# A minibinder against a DUF992 domain-containing protein

The starting design is a 68-residue minibinder that lays two helices across the strands of its target, a DUF992 domain-containing protein from unclassified Acidobacteriota. All structures and binding outcomes described here are computed, not measured.

Target: MTRFASLLVLGLSLLPRAAAAQEPSPLRRPETMNLSGPRIGITFLSDGVVRTLRGEHDVEVDSFVSQFGWQKEKRFLSSENGATAITEWILLVGGIDQGAFLPSVSWLVRFRTAKGIEFAVGPNLTPAGSAMAVAAGMTLRVGNLNVPVNLAVVPSKSGVRVSLLAGFNARR

Starting design: DINEALFEFASFVLKILREAMLGIVKDQAKRVGPDDEEGIKEVEENYKKVESIYLFFLSLLKHFFLDN

Folding the sequences together gives this model.
Amino acid sequence: MTRFASLLVLGLSLLPRAAAAQEPSPLRRPETMNLSGPRIGITFLSDGVVRTLRGEHDVEVDSFVSQFGWQKEKRFLSSENGATAITEWILLVGGIDQGAFLPSVSWLVRFRTAKGIEFAVGPNLTPAGSAMAVAAGMTLRVGNLNVPVNLAVVPSKSGVRVSLLAGFNARR
Amino acid sequence: DINEALFEFASFVLKILREAMLGIVKDQAKRVGPDDEEGIKEVEENYKKVESIYLFFLSLLKHFFLDN
Repeated sequence: MTRFASLLVLGLSLLPRAAAAQEPSPLRRPETMNLSGPRIGITFLSDGVVRTLRGEHDVEVDSFVSQFGWQKEKRFLSSENGATAITEWILLVGGIDQGAFLPSVSWLVRFRTAKGIEFAVGPNLTPAGSAMAVAAGMTLRVGNLNVPVNLAVVPSKSGVRVSLLAGFNARR
Repeated sequence: DINEALFEFASFVLKILREAMLGIVKDQAKRVGPDDEEGIKEVEENYKKVESIYLFFLSLLKHFFLDN
């Protein structure tokens, strides 16, 4: 009991120092979003993708598959009006609700407009093979949360996938 | 060849994104005066950065779709 209470008190006492150390400098540019964080969504698998997963990987899934995971992004260019250029990695797992394990890794370059509209392209890799991901979306503000919403079209040799993904990011 | 078609489409989208990113750099260049050597260098570095990212992703797309 007392060891947990001591660690909790120590942890709480450090939060004000972390907050004070992060005060904005008047010389910094006033931006901007890092939208790294969890992603959740739903993906439609064309028949070719479903057949490839069944035939080559012995995986049975419906045409509609839930996905969840994480997007890590790094901004490398920004404008004064708020537009940004980003590289990003998206790691997703799909099909868990159907008893399947379908990992997905994407490596994309993204442009995000000042108004929050965004576009991305890059390779994607899954058990069904390599694919190209092309995404477009926007970021909604819901209270203190940024909610990026993207529609992605992911054509591949096995067929096309279409994803609708949403993220949830506290301001940071 | 479907892989070649996928590569061509992805390359087209990547070129559009490159032009958007270069738009940022061109706007930065308009704000740099002729005597601002550090600003000029920053703009040149940003142009190189955009080109490096473009060529890197183009190379990734070639690897995944053309070269295997």

Along binder helix 1, L6 meets target P155 and S156, L17 rests among target V109, F119, A120 and V121, and I24 reaches target L77 and F111. Binder Q28 hydrogen-bonds to the target's S78 backbone, and binder R31 forms a salt bridge with target E80. On helix 2, I53 touches target F76, F57 and L60 flank target W107, and F64 lies against target P123 and S130. Each trial alters the parent, meaning the best design so far.

1. With L17K and M21R, the binder is predicted to bind far less tightly. In the parent, both positions touch target V109 within a largely nonpolar patch. The variant has no reliable pose, but the cost of burying two positive charges is a plausible cause.

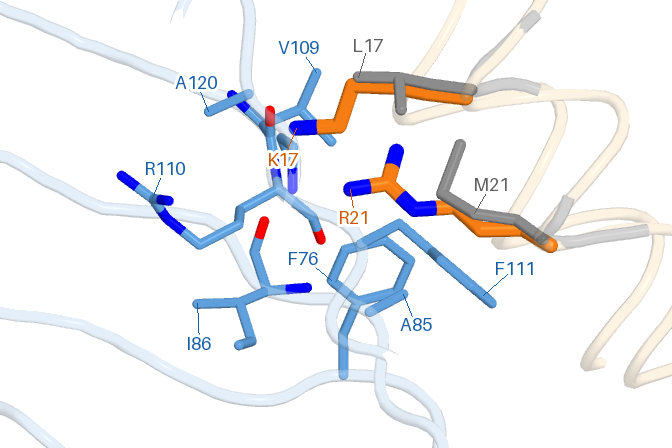
L17K and M21R overlaid on the parent's pose near target F76, V109 and F119, with old side chains gray, new ones orange and target residues blue. Throughout, dashed lines are the polar contacts of just the one model drawn; some don't hold up in repeat predictions, and the text doesn't count them.

2. Relative to the parent, I53W and F57W greatly weaken the predicted association. The original side chains cover target F76, T87 and W107 through V109. Two tryptophans may be too bulky here, though the variant cannot be placed with confidence and neither swap is isolated.

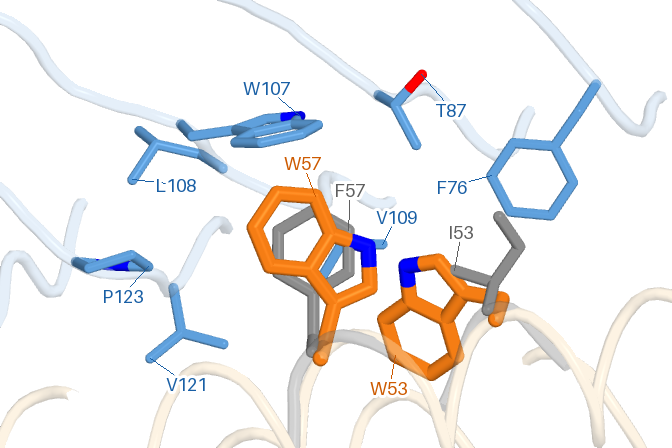
I53W and F57W overlaid on the parent's pose near target F76, T87 and W107.

3. The short version for L17W and F64Q: much worse predicted binding. One swap enlarges a central leucine, and the other removes the ring lying on target P123 and S130. With no trustworthy pose, crowding and lost nonpolar contact remain conjectures.

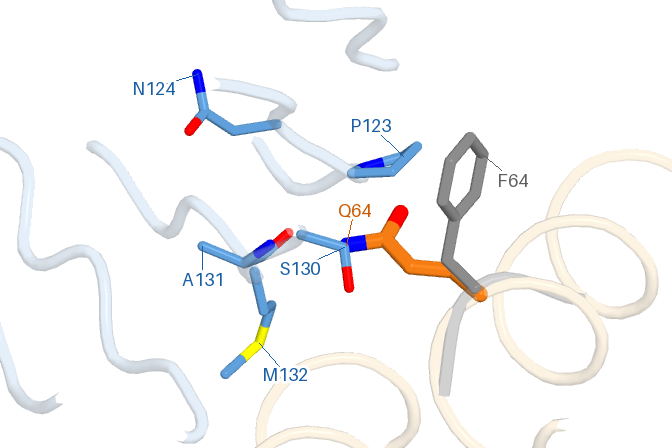
F64Q overlaid on the parent's pose near target P123, S130 and M132.

4. L6R is predicted to impair binding. Arginine gains a hydrogen bond to the target's S156 backbone but gives up leucine's contact with target P155. Binder L61 also leaves target G122, and binder F64 loses its backbone hydrogen bond to target S130. The new bond apparently does not repay these losses.

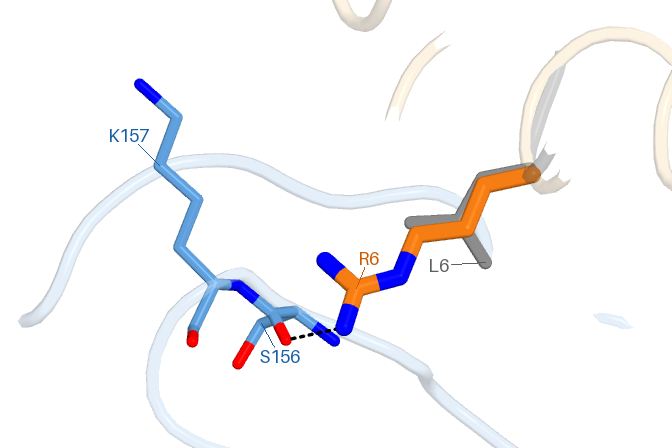
L6R beside target S156 and K157, with the parent overlaid on the new pose.

5. The I53F variant's modelled grip is far looser than before. Phenylalanine touches target F76 and T87, as isoleucine does, but the binder shifts, and its L6 and A10 lose target S156 and M132, respectively. The larger ring seems to fit only by displacing the helices.

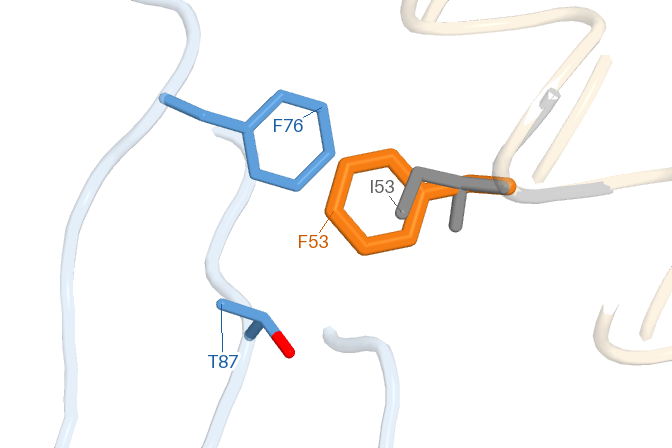
I53F beside target F76 and T87, with the parent overlaid on the new pose.

6. Swap in L60F and the design ends up a weaker binder in the prediction. Leucine spans target W107 and P123, whereas phenylalanine keeps only P123. Binder I53 and F57 also lose target T87, suggesting that the ring disturbs its neighbours' fit.

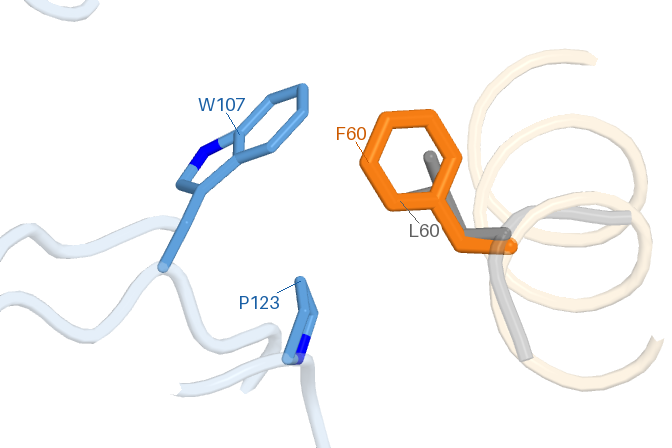
L60F beside target W107 and P123.

7. With L17W and F57D, the binder is expected to bind far less tightly. W17 keeps leucine's partners and adds a hydrogen bond to the target's V109 backbone. D57, however, abandons the target strand around W107 for M132, and the pose shifts. Added bulk, a charge on a nonpolar face, or both could be responsible. The starting design remains the parent.

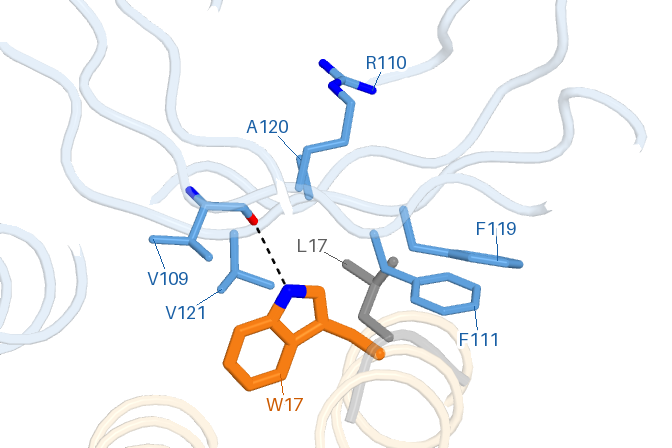
L17W among target V109, F119 and V121, with the parent overlaid on the new pose.

8. Relative to the parent, F57L strengthens the computed association. Leucine keeps target V109 and trades T87, W107 and L108 for M132. On the other helix, binder I16 gains target F119 and binder L17 gains target F111, although some other contacts lapse. A smaller, still nonpolar side chain may let the helices settle more comfortably. F57L is carried forward.

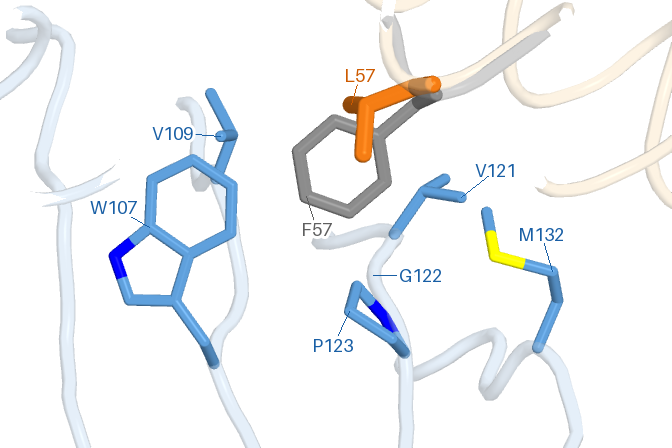
F57L near target W107, V109 and M132, with the parent overlaid on the new pose.

9. For F64L and D67N, the prediction in short is little change. L64 retains target S130, A131 and M132 while losing P123, so the ring appears dispensable. Binder D67, in a loop, only grazes target K157, and N67 has no lasting partner. Neither swap is kept.

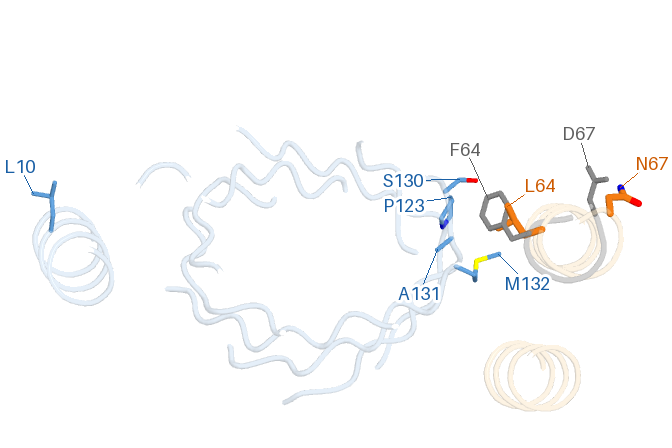
F64L and D67N with target P123, S130, A131 and M132.

10. R31M, E42K and F64L together make no appreciable difference to predicted binding. M31 lies against target E80 as arginine does, binder position 42 has no stable target contact with either charge, and L64 again holds target S130 through M132. These sites seem tolerant, and the parent stands.

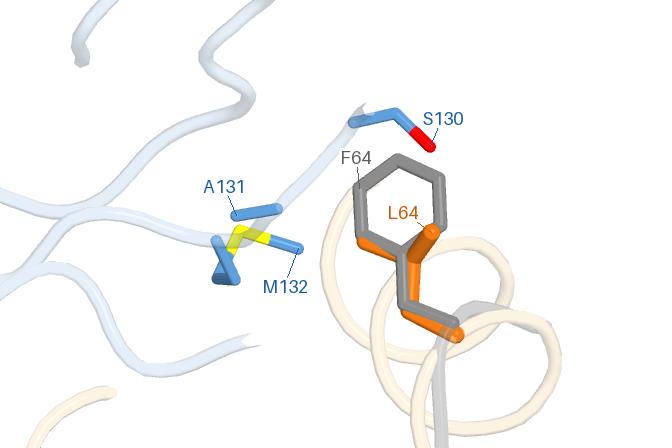
F64L beside target S130, A131 and M132, with the parent overlaid on the new pose.

11. The variant with V13A and N46D has a modelled grip about as tight as before. Alanine keeps target V134 but no longer reaches F119 or V121, while D46 preserves the contact with target L77. Binder F9 gains target V153, perhaps offsetting the losses. The pair is not adopted.

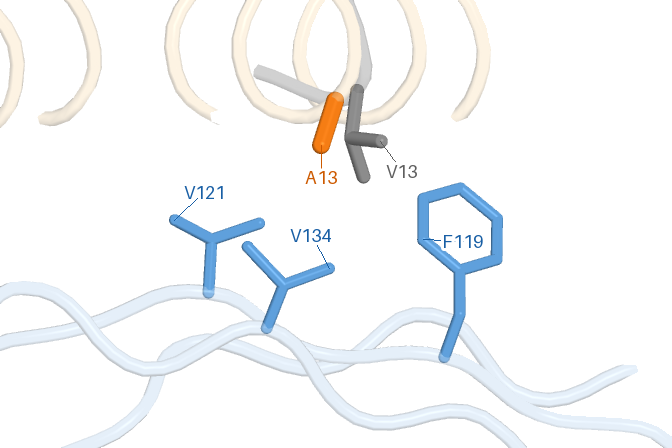
V13A beside target F119, V121 and V134.

12. Swap in L6N and V13A and the design becomes a stronger predicted binder. N6 keeps target P155 and hydrogen-bonds to the S156 backbone, while A13 again touches only target V134. Binder F9 gains target V153 and P155, and binder A10 regains target M132. Unlike the long arginine of trial 4, asparagine makes its bond without leaving the proline. That may explain the gain, but L6N is not tested alone and may depend on V13A. Both swaps are carried forward.

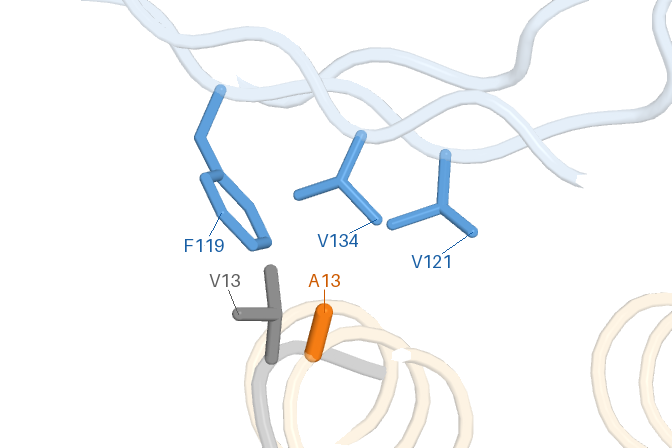
V13A with target F119, V121 and V134.

13. With F9Y, I16V and F64L, the binder is predicted to bind about as tightly. Y9 keeps target V134, V153 and P155, V16 keeps target F119, and L64 again gives up only target P123. Binder N6 loses its hydrogen bond, which suggests that this bond is not decisive by itself. The parent is retained.

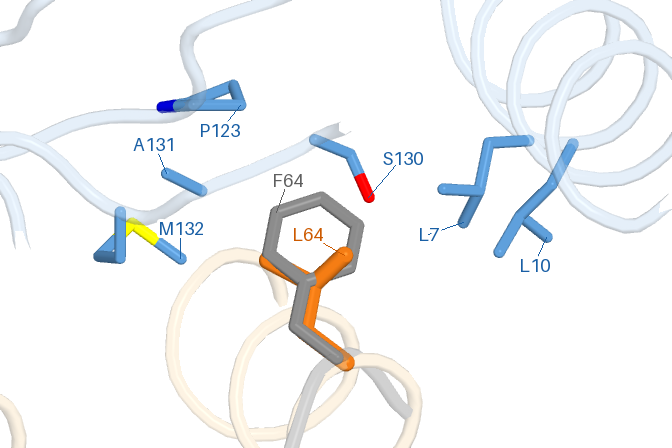
F64L near target P123, S130, A131 and M132.

14. Relative to the parent, L57F and F65Y leave the computed association essentially unaltered. F57 keeps target W107 and V109 and adds V121, G122, P123 and M132. Y65 trades target S156 for M132 and hydrogen-bonds to the backbones of target M132 and P155. Given trial 8, a cost at position 57 may cancel a benefit at 65, but the contacts alone do not explain the tie. Neither swap is kept.

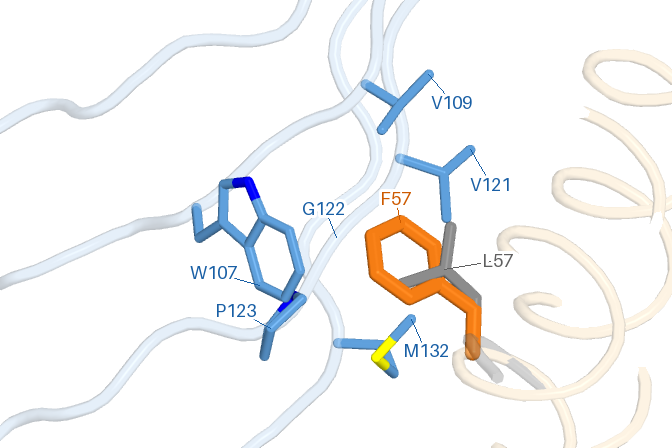
L57F among target W107, V109, V121, P123 and M132.

15. The short version for A20L, L61A and F65Y: better predicted binding. L20 extends from target F111 to F119, and A61 still touches target M132. Y65 lies against target A131, M132 and P155 and again bonds to the backbones of the latter two, presumably through the hydroxyl that phenylalanine lacks. The smaller A61 may give it room, though no single swap can be credited. All three are carried forward.

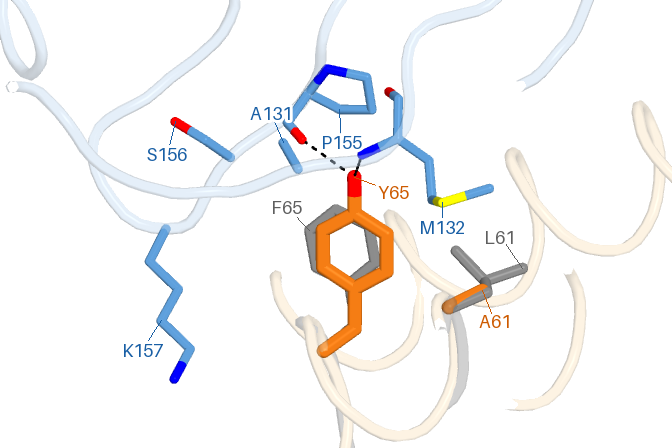
F65Y and L61A near target A131, M132 and P155.

16. M21Q is expected to make little difference to binding. Glutamine keeps methionine's contact with target A85, loses V109 and hydrogen-bonds to the target's R110 backbone. Binder R31 also regains its salt bridge with target E80. The polar gains may balance the lost packing, and the parent stands.

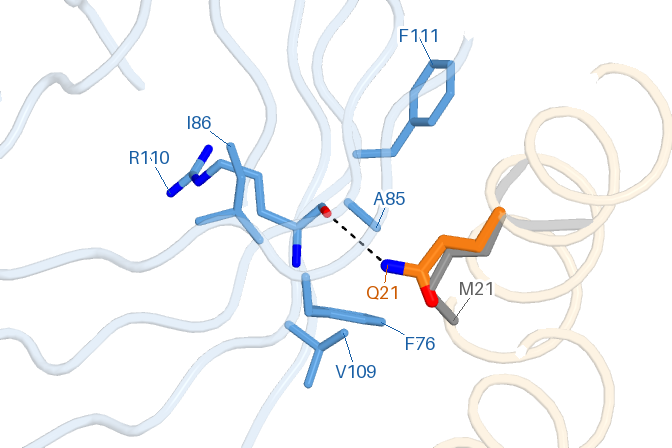
M21Q near target A85, V109 and R110.

The best design is that of trial 15, which carries L6N, V13A, A20L, F57L, L61A and F65Y. It has a confidently modelled interface and is predicted to bind far better than the start.

Final design: DINEANFEFASFALKILRELMLGIVKDQAKRVGPDDEEGIKEVEENYKKVESIYLFLLSLAKHFYLDN

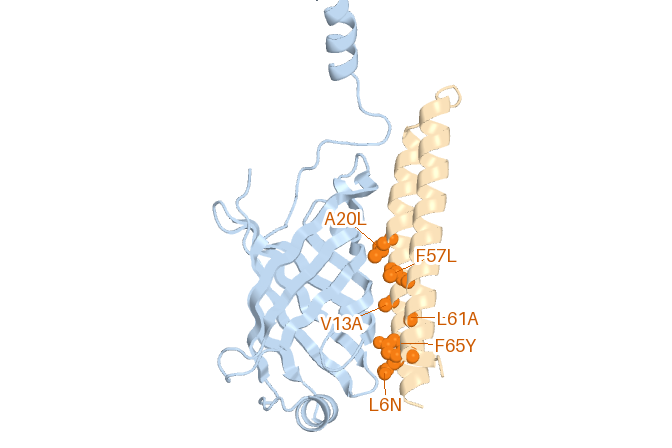
The final complex, with the target pale blue, the binder pale orange and side chains that differ from the start as orange spheres.

Against this target, the predictions favor a core of medium-sized aliphatic side chains. Binder L17, L20 and I24 cover the face around target V109, F111 and F119, while binder I53, L57 and L60 cover target F76, W107 and P123. Alanine suits binder positions 13 and 61 in the combinations tried. At the ends of the interface, the favored design uses neutral polar groups to reach the target's backbone: binder N6 to S156, Q28 to S78, and Y65 to M132 and P155.

Binder positions 9, 16 and 64 appear to accept conservative swaps, 21 accepts glutamine, and 31, 42, 46 and 67 tolerate the changes of charge tried. The predictions disfavor arginine at 6 and phenylalanine at 53 or 60, and prefer leucine to phenylalanine at 57. On the evidence of paired swaps only, they also argue against tryptophan at 17, 53 or 57 and charged side chains at 17, 21 or 57.